Editing a nanobody against an S23 ribosomal protein

The target is the S23 ribosomal protein from Cytophagales.

Target sequence: MAKVEQFEDLIVWQEGLAQAIGIYKLLADCKDYSLRDQMRRSSVSVPSNIAEGFERHANKEFIRFLRIAKGSNGELRTQIHLAVAVNLLDAETGQALIAKSRVISSMLQNLIKTRLERF

Starting nanobody: QVQLQESGGGLVQAGGSLRLSCTTSGFTDDIYPMSWFRQAPGEEREFVGEILVGSGTTRYADSVKGRFTISRDNAKNTFYLQMNSLKTEDTAVYYCARGDPYYISGSAERADPWGQGTQVTVSS

Structure prediction before any mutation:
């Protein structure tokens, strides 16, 4: 019998990792090193905080780290807006990335709500 | 109300190909993975594969890996199952279903709602 016993099985972790991979690939040739590094750091924080919260094996800690991950995702989305505004990303690419970030925020919100209701 | 409808099933010779479609309606958010399952006579529903809504990441059961491909057309609210190199053991009713929003379990128990199913018959 298989149960969810590892954070890799969480959809939101999978989506967060895929987002971070996309950010790394997108910015591989970016010459604005400061913004690139900030965006990469924010994107890594999303799946990292999900995994850390999960590994603490306590619902209150999981919720706390899910909220931190959601915050990091908001930071990334802000940086995407900035990158578009300063012409480091075109508008179409920026819109696609913002949409993916919003899906992840929705997944985190719904998971937090579910975990709160189980108390 | 969320609704799913499969189409594209039929009779095909072993080694052949077939593409199934799953048209969706009534979805109000985009957090749910979309999954394909199949059921052979006398068997339980078996996971075939799924596609994640945000990333488009796909995963497949070992029995179909390398032969089947799932894709999505957001403009048409349609998901596809491309089945290549079909074998007689692929004969089944194929279902699309909305997967669990939280876990990549591949469990039929966590999938809801389901389509009506479409028959695929692979003859030798």
């Amino acid at each position: 019998m298989a149960k969810v016993e590892q954070f890799e099985d969480l959809i939101v972790w999978q989506e967060g990792l895929a987002q971070a991979i996309g950010i790394y690939k997108l910015l591989a040739d970016c010459k604005d090193y400061s913004l690139r590094d900030q965006m990469r750091r924010s994107s890594v924080s999303v799946p990292s905080n999900i995994a850390e919260g999960f590994e603490r094996h306590a619902n209150k800690e999981f919720i706390r780290f899910l909220r931190i991950a959601k915050g990091s995702n908001g930071e990334l989305r802000t940086q995407i807006h900035l990158a578009v505004a300063v012409n480091l990303l075109d508008a179409e690419t920026g819109q696609a990335l913002i949409a993916k970030s919003r899906v992840i925020s929705s997944m985190l919100q719904n998971l937090i709500k579910t975990r709160l209701e189980r108390f | 109300q969320v609704q799913l409808q499969e189409s594209g099933g039929g009779l095909v010779q072993a080694g052949g190909s077939l593409r199934l479609s799953c048209t969706t309606s009534g979805f109000t958010d985009d957090i749910y993975p979309m999954s394909w399952f199949r059921q052979a006579p006398g068997e339980e529903r078996e996971f075939v594969g799924e596609i994640l809504v945000g990333s488009g990441t796909t995963r497949y059961a070992d029995s179909v890996k390398g032969r089947f491909t799932i894709s999505r057309d957001n403009a048409k609210n349609t998901f596809y199952l491309q089945m290549n190199s079909l074998k007689t053991e692929d004969t089944a009713v194929y279902y699309c279903a909305r997967g669990d929003p939280y876990y990549i379990s591949g469990s039929a128990e966590r999938a809801d709602p389901w389509g009506q199913g479409t028959q695929v018959t692979v003859s030798s």

All structures and outcomes here are computed predictions, plausible but untested by experiment.

The first round changes the nanobody's tyrosine 103 to valine (numbering is sequential along each chain, without an antibody scheme). This CDR3 tyrosine rests against the target's Val4 and Leu10. The variant ranks far worse than its parent, the starting design, and cannot be placed reliably on the target. A short, branched side chain probably cannot cover the nonpolar surface that the ring reaches.

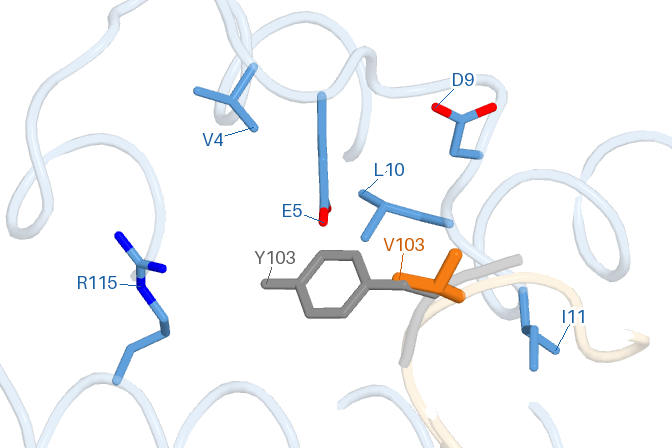
Tyrosine 103 to valine, with the old side chain in gray, the new one in orange, and target residues including Val4 and Leu10 in blue. Only one of the repeated predictions is pictured each time, with dashes for its possible hydrogen bonds; the discussion ignores those that don't recur across predictions.

The next edit is aspartate 30 to asparagine in CDR1, where the aspartate only grazes the target's Val103. The result ranks better and becomes the parent. Asparagine makes the same faint contact, so the contacts do not explain the gain, although removing a negative charge may help.

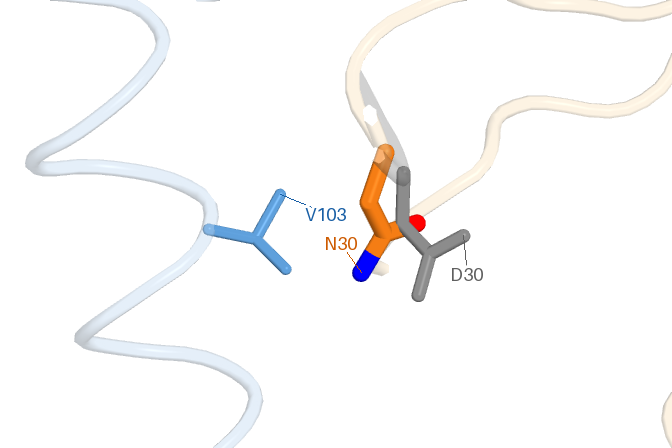
Aspartate 30 to asparagine, beside the target's Val103.

Round three changes glycine 54 to arginine. The backbone of this CDR2 glycine forms a hydrogen bond with the target's Glu15. The variant is a far poorer predicted binder, and glycine stays. No dependable pose emerges, perhaps because the loop lies too close to the target to accommodate a long side chain.

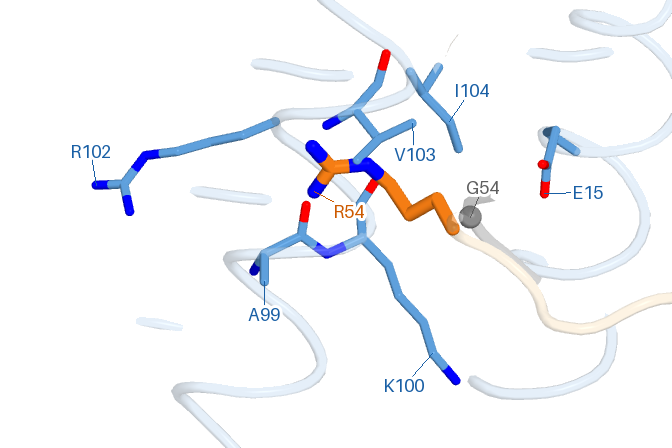
Glycine 54 to arginine, laid onto the parent's pose, near the target's Glu15, Lys100 and Val103.

Back in CDR1, the edit is isoleucine 31 to threonine. The isoleucine lies against Ser106, Met107 and Asn110 on a target helix. The two designs rank about the same, and the parent is retained. Threonine still meets the target's Ser106 and Met107 but no longer packs against Asn110, which suggests that this part of the contact adds little.

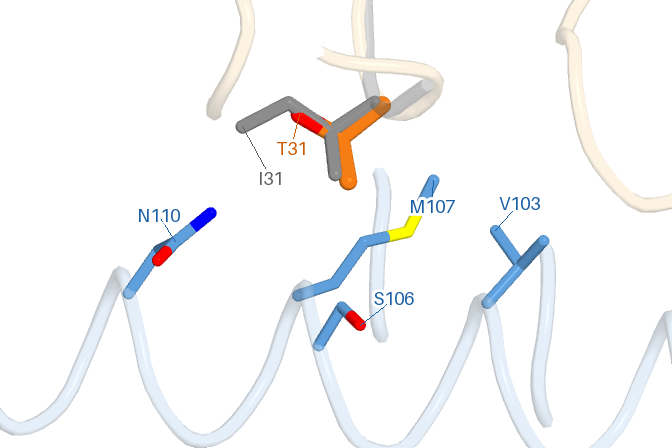
Isoleucine 31 to threonine, with the target's Ser106, Met107 and Asn110.

Round five takes isoleucine 104 to proline. In the parent, this CDR3 residue touches the target's Asp9 and Gln14, and its backbone is hydrogen-bonded to that of Asp9. The edit ranks far worse and leaves the nanobody's position uncertain. Proline has no amide hydrogen to donate and restricts the shape of the chain, and either property could disrupt the pairing of the backbones.

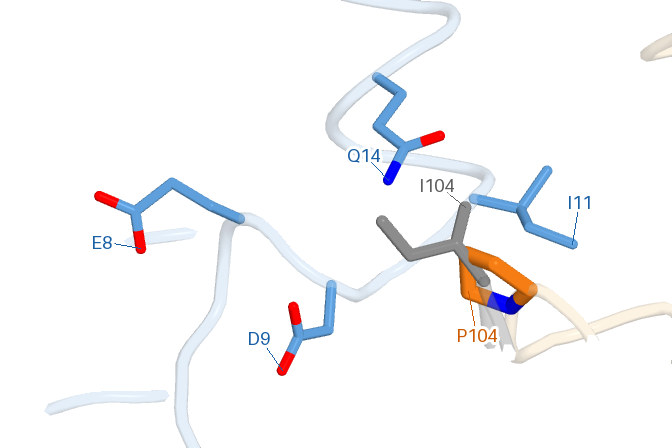
Isoleucine 104 to proline, with the target's Asp9, Ile11 and Gln14.

In the same loop, proline 101 to leucine replaces a residue that only brushes the target's Ile11. This gives a poorer predicted binder, so the proline remains. Leucine does gain a contact with the target's Asn110, but that apparently fails to make up for the loss of the proline ring, which may hold CDR3 in a useful shape.

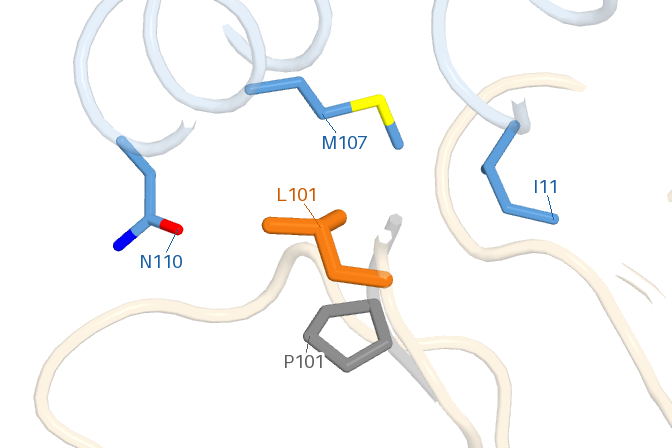
Proline 101 to leucine, with the target's Ile11, Met107 and Asn110.

Round seven changes glycine 54 to glutamate, again at the backbone hydrogen bond to the target's Glu15. The design ranks far worse, with no trustworthy pose. Repulsion from Glu15 is conceivable, but the positive arginine also fares badly, so crowding or lost backbone freedom is the likelier common cause.

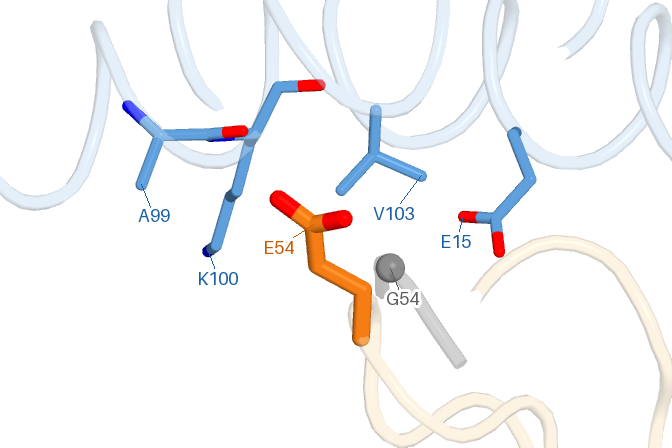
Glycine 54 to glutamate, laid onto the parent's pose, near the target's Glu15, Lys100 and Val103.

Glycine 54 to lysine follows, putting a flexible, positive side chain on the residue whose backbone meets the target's Glu15. It is a far poorer predicted binder, and its placement is unresolved. An opposite charge nearby seems to be of little use if the loop cannot accept the side chain that carries it.

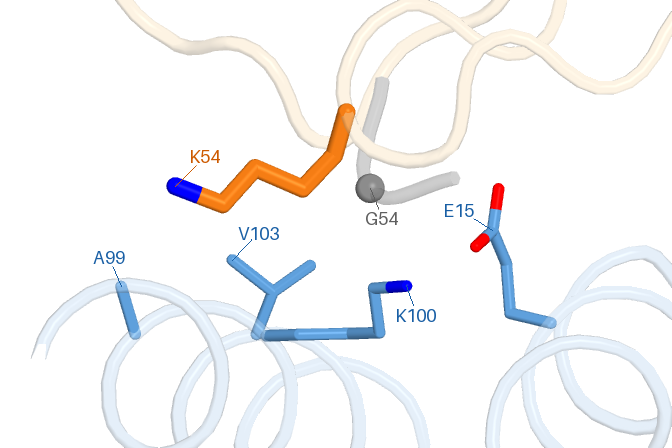
Glycine 54 to lysine, with the target's Glu15, Lys100 and Val103.

Round nine changes tyrosine 102 to phenylalanine in CDR3. The tyrosine pairs its backbone with that of the target's Ile11, lies against Asn110 and Leu111, and forms a hydrogen bond with Thr114. The variant ranks better and is carried forward. Phenylalanine keeps the backbone pairing and the packing, and now rests against Thr114 without the hydrogen bond. The site may suit a plain ring because a hydroxyl must shed water to enter an interface, a cost that its new bond does not always repay.

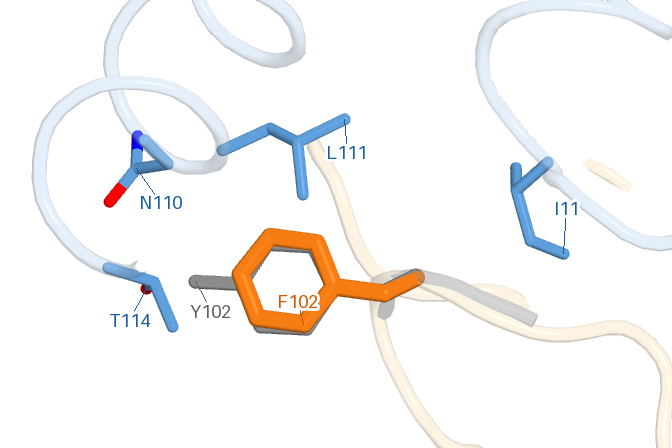
Tyrosine 102 to phenylalanine, with the target's Ile11, Asn110, Leu111 and Thr114.

One position along, tyrosine 103 to threonine replaces the ring that contacts the target's Val4 and Leu10. Against the new parent it ranks far worse, and no reliable complex is predicted. Polar threonine and nonpolar valine have similar shapes and fare alike, which points to the missing ring more than to polarity.

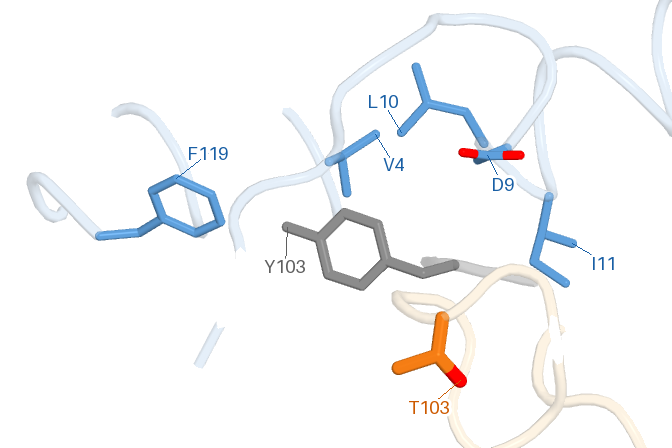
Tyrosine 103 to threonine, laid onto the parent's pose, near the target's Val4, Asp9 and Leu10.

Round eleven changes serine 55 to threonine in CDR2. The serine forms hydrogen bonds to the target's Glu15 through both backbone and side chain. The outcome is a better predicted binder, which becomes the parent. Threonine keeps the side-chain bond, loses the backbone one, and packs against the target's Glu15 and Val103.

Its neighbors adjust too. The nanobody's Thr57 gains a hydrogen bond to Glu15 as Gly54 loses its own, and the nanobody's Leu52 trades contact with the target's Ile11 for Met107. The added methyl group probably improves the fit while the hydroxyl still serves the carboxylate, though the wider rearrangement may also contribute.

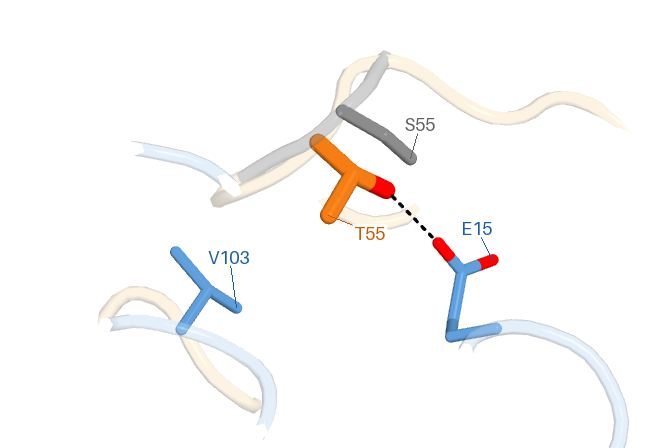
Serine 55 to threonine, with the earlier binder laid onto the variant's pose, beside the target's Glu15 and Val103.

Next comes leucine 52 to asparagine, at a side chain that now lies against the target's Glu15 and Met107. The variant ranks worse and is set aside. Asparagine makes only glancing contact with those residues and the target's Ile11, and is probably too small and polar to fill the space as leucine does.

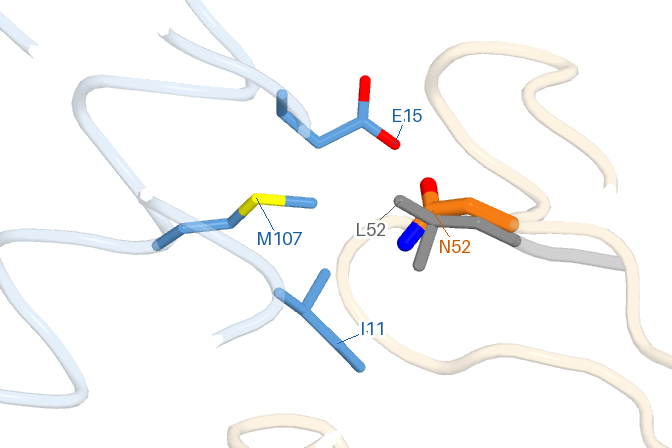
Leucine 52 to asparagine, with the target's Ile11, Glu15 and Met107.

Round thirteen changes glycine 54 to valine. In the current parent, the glycine merely skims the target's Val103. The edit yields a far poorer predicted binder. Valine packs against that target residue, and the nanobody's Tyr103 picks up the target's Asp9. However, the nanobody's Ile31 loses its packing against the target's Ser106 and Met107, as does Thr55 against the target's Val103. The new side chain seems to act as a wedge, consistent with a lack of room for all the replacements tried here.

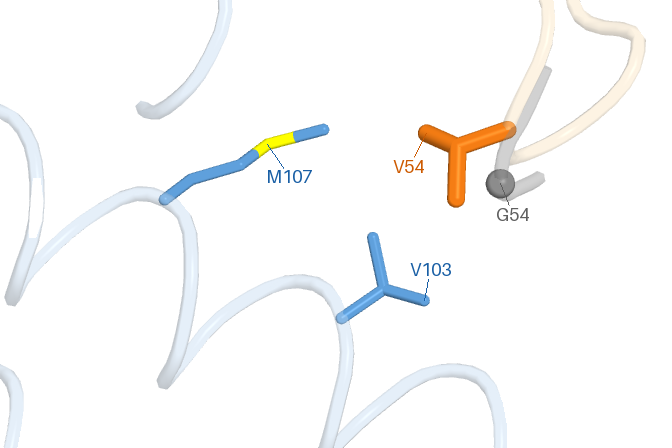
Glycine 54 to valine, with the target's Val103 and Met107.

Tyrosine 103 to threonine is then tried on the current parent, in which the ring rests only on the target's Val4. Once more it ranks far worse. This time a pose is predicted, and threonine still touches Val4, so the contact partners alone do not explain the drop. A broad ring may bury more surface or support the loop better.

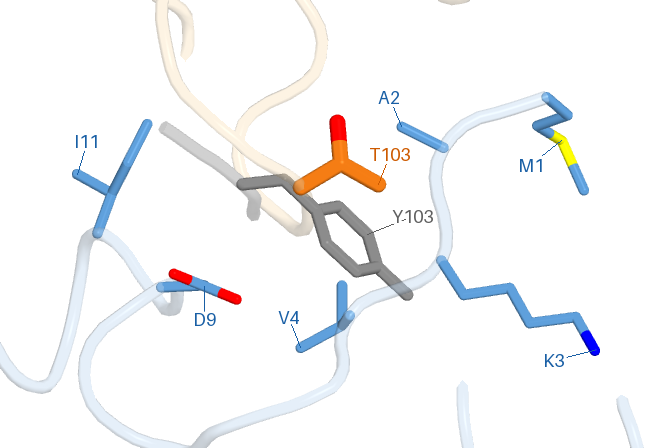
Tyrosine 103 to threonine, with target residues including Val4, Asp9 and Ile11.

Round fifteen changes threonine 55 to valine. The threonine is hydrogen-bonded to the target's Glu15 and packed against both Glu15 and Val103. The variant ranks worse, so threonine stays. Valine preserves the packing and also reaches the target's Lys100, while the nanobody's Tyr103 gains contact with the target's Asp9, but the hydrogen bond is gone. Because valine and threonine are nearly the same shape, the comparison suggests that the hydroxyl is worth more than the extra packing.

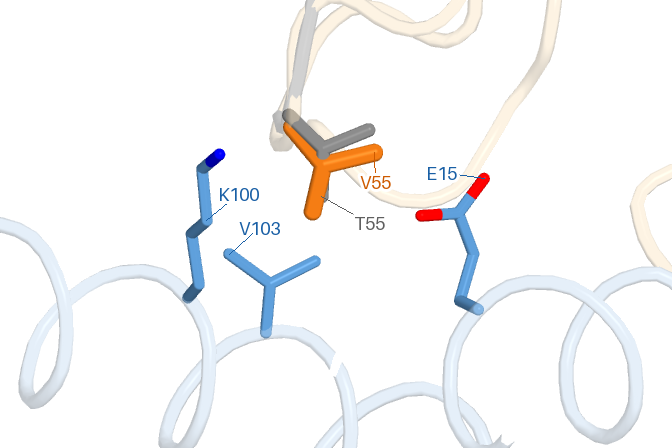
Threonine 55 to valine, with the target's Glu15, Lys100 and Val103.

With leucine 52 to arginine, a charged side chain replaces the one touching the target's Glu15 and Met107. The result is a poorer predicted binder. Arginine forms a salt bridge with the target's Glu15, a hydrogen bond with Gln14 and a contact with Ile11, but gives up the packing against Met107. As with asparagine, a snug nonpolar fit is probably lost, and the new bonds may not offset the cost of partly burying a charge.

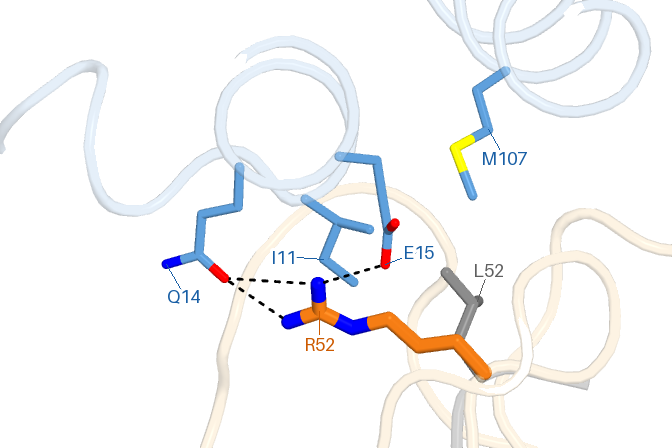
Leucine 52 to arginine, with the target's Ile11, Gln14, Glu15 and Met107.

Round seventeen changes proline 101 to serine, where the proline lightly touches the target's Ile11 and Asn110. The design ranks worse. Serine makes the same marginal contacts, which leaves the decline unexplained at the interface. Since both leucine and serine fall short, proline's restraint on the backbone is a plausible reason.

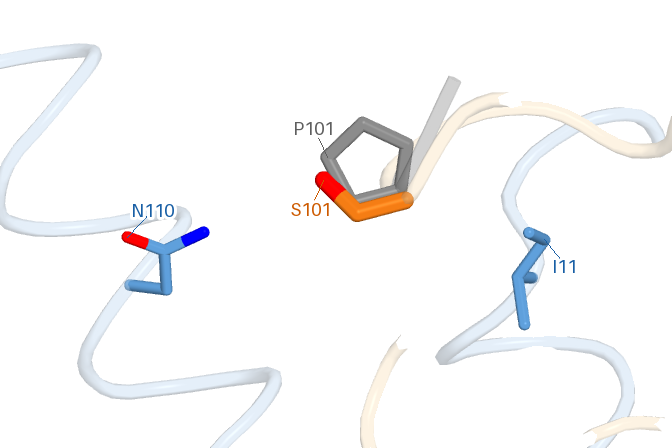
Proline 101 to serine, with the target's Ile11 and Asn110.

Beside it in CDR3, aspartate 100 to methionine alters a residue that scarcely reaches the target's Ile11. The variant ranks far worse and has no well-defined position on the target. So faint a contact cannot account for this, and the aspartate may instead help to organize the nanobody's own loop.

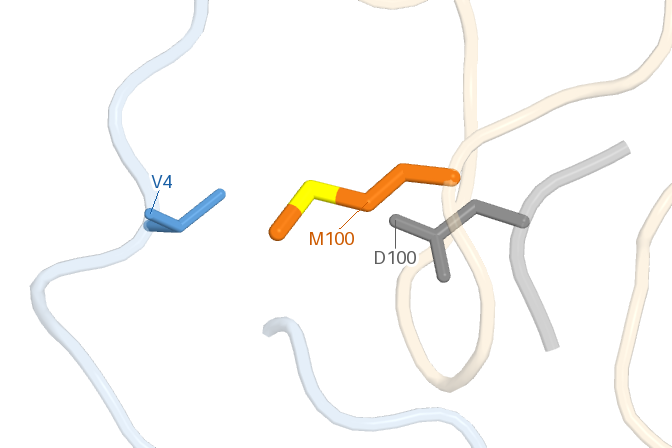
Aspartate 100 to methionine, with the target's Val4.

The best design overall carries aspartate 30 to asparagine, serine 55 to threonine and tyrosine 102 to phenylalanine. It ranks far better than the starting nanobody, and its interface is predicted with moderate confidence.

Final nanobody: QVQLQESGGGLVQAGGSLRLSCTTSGFTDNIYPMSWFRQAPGEEREFVGEILVGTGTTRYADSVKGRFTISRDNAKNTFYLQMNSLKTEDTAVYYCARGDPFYISGSAERADPWGQGTQVTVSS

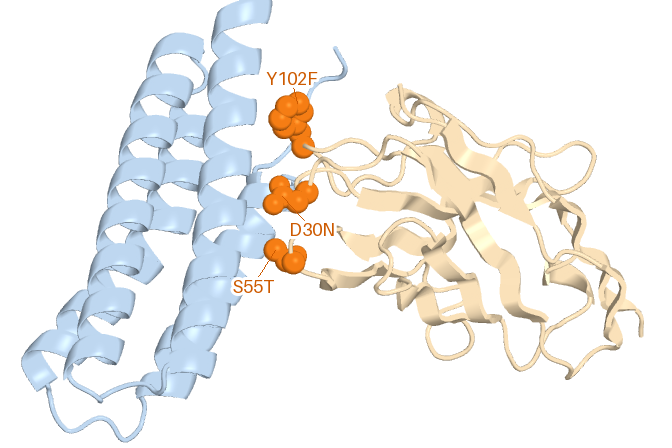
The whole final complex, with the target in pale blue, the nanobody in pale orange, and the side chains that differ from the start as orange spheres.

Against this target, the predictions favor a CDR3 that pairs backbone to backbone, with the nanobody's Phe102 meeting the target's Ile11 and its Ile104 meeting the target's Asp9. Phenylalanine is preferred to tyrosine at position 102, against the target's Asn110, Leu111 and Thr114. Position 103 favors the large tyrosine ring over small branched residues beside the target's Val4, and proline is best avoided at 104. The nanobody's Asp100 and Pro101 are worth keeping even though they hardly touch the target.

In CDR2, the predictions favor hydroxyl groups around the target's Glu15, supplied by Thr55 and Thr57, with threonine at 55 offering both a hydrogen bond and packing. Position 52 does best with nonpolar leucine against the target's Met107, even when the alternative is a salt bridge. Position 54 is best left as glycine, since positive, negative and nonpolar replacements all rank far worse. In CDR1, either isoleucine or threonine at 31 serves against the target's Ser106 and Met107, and neutral asparagine is favored over aspartate at 30.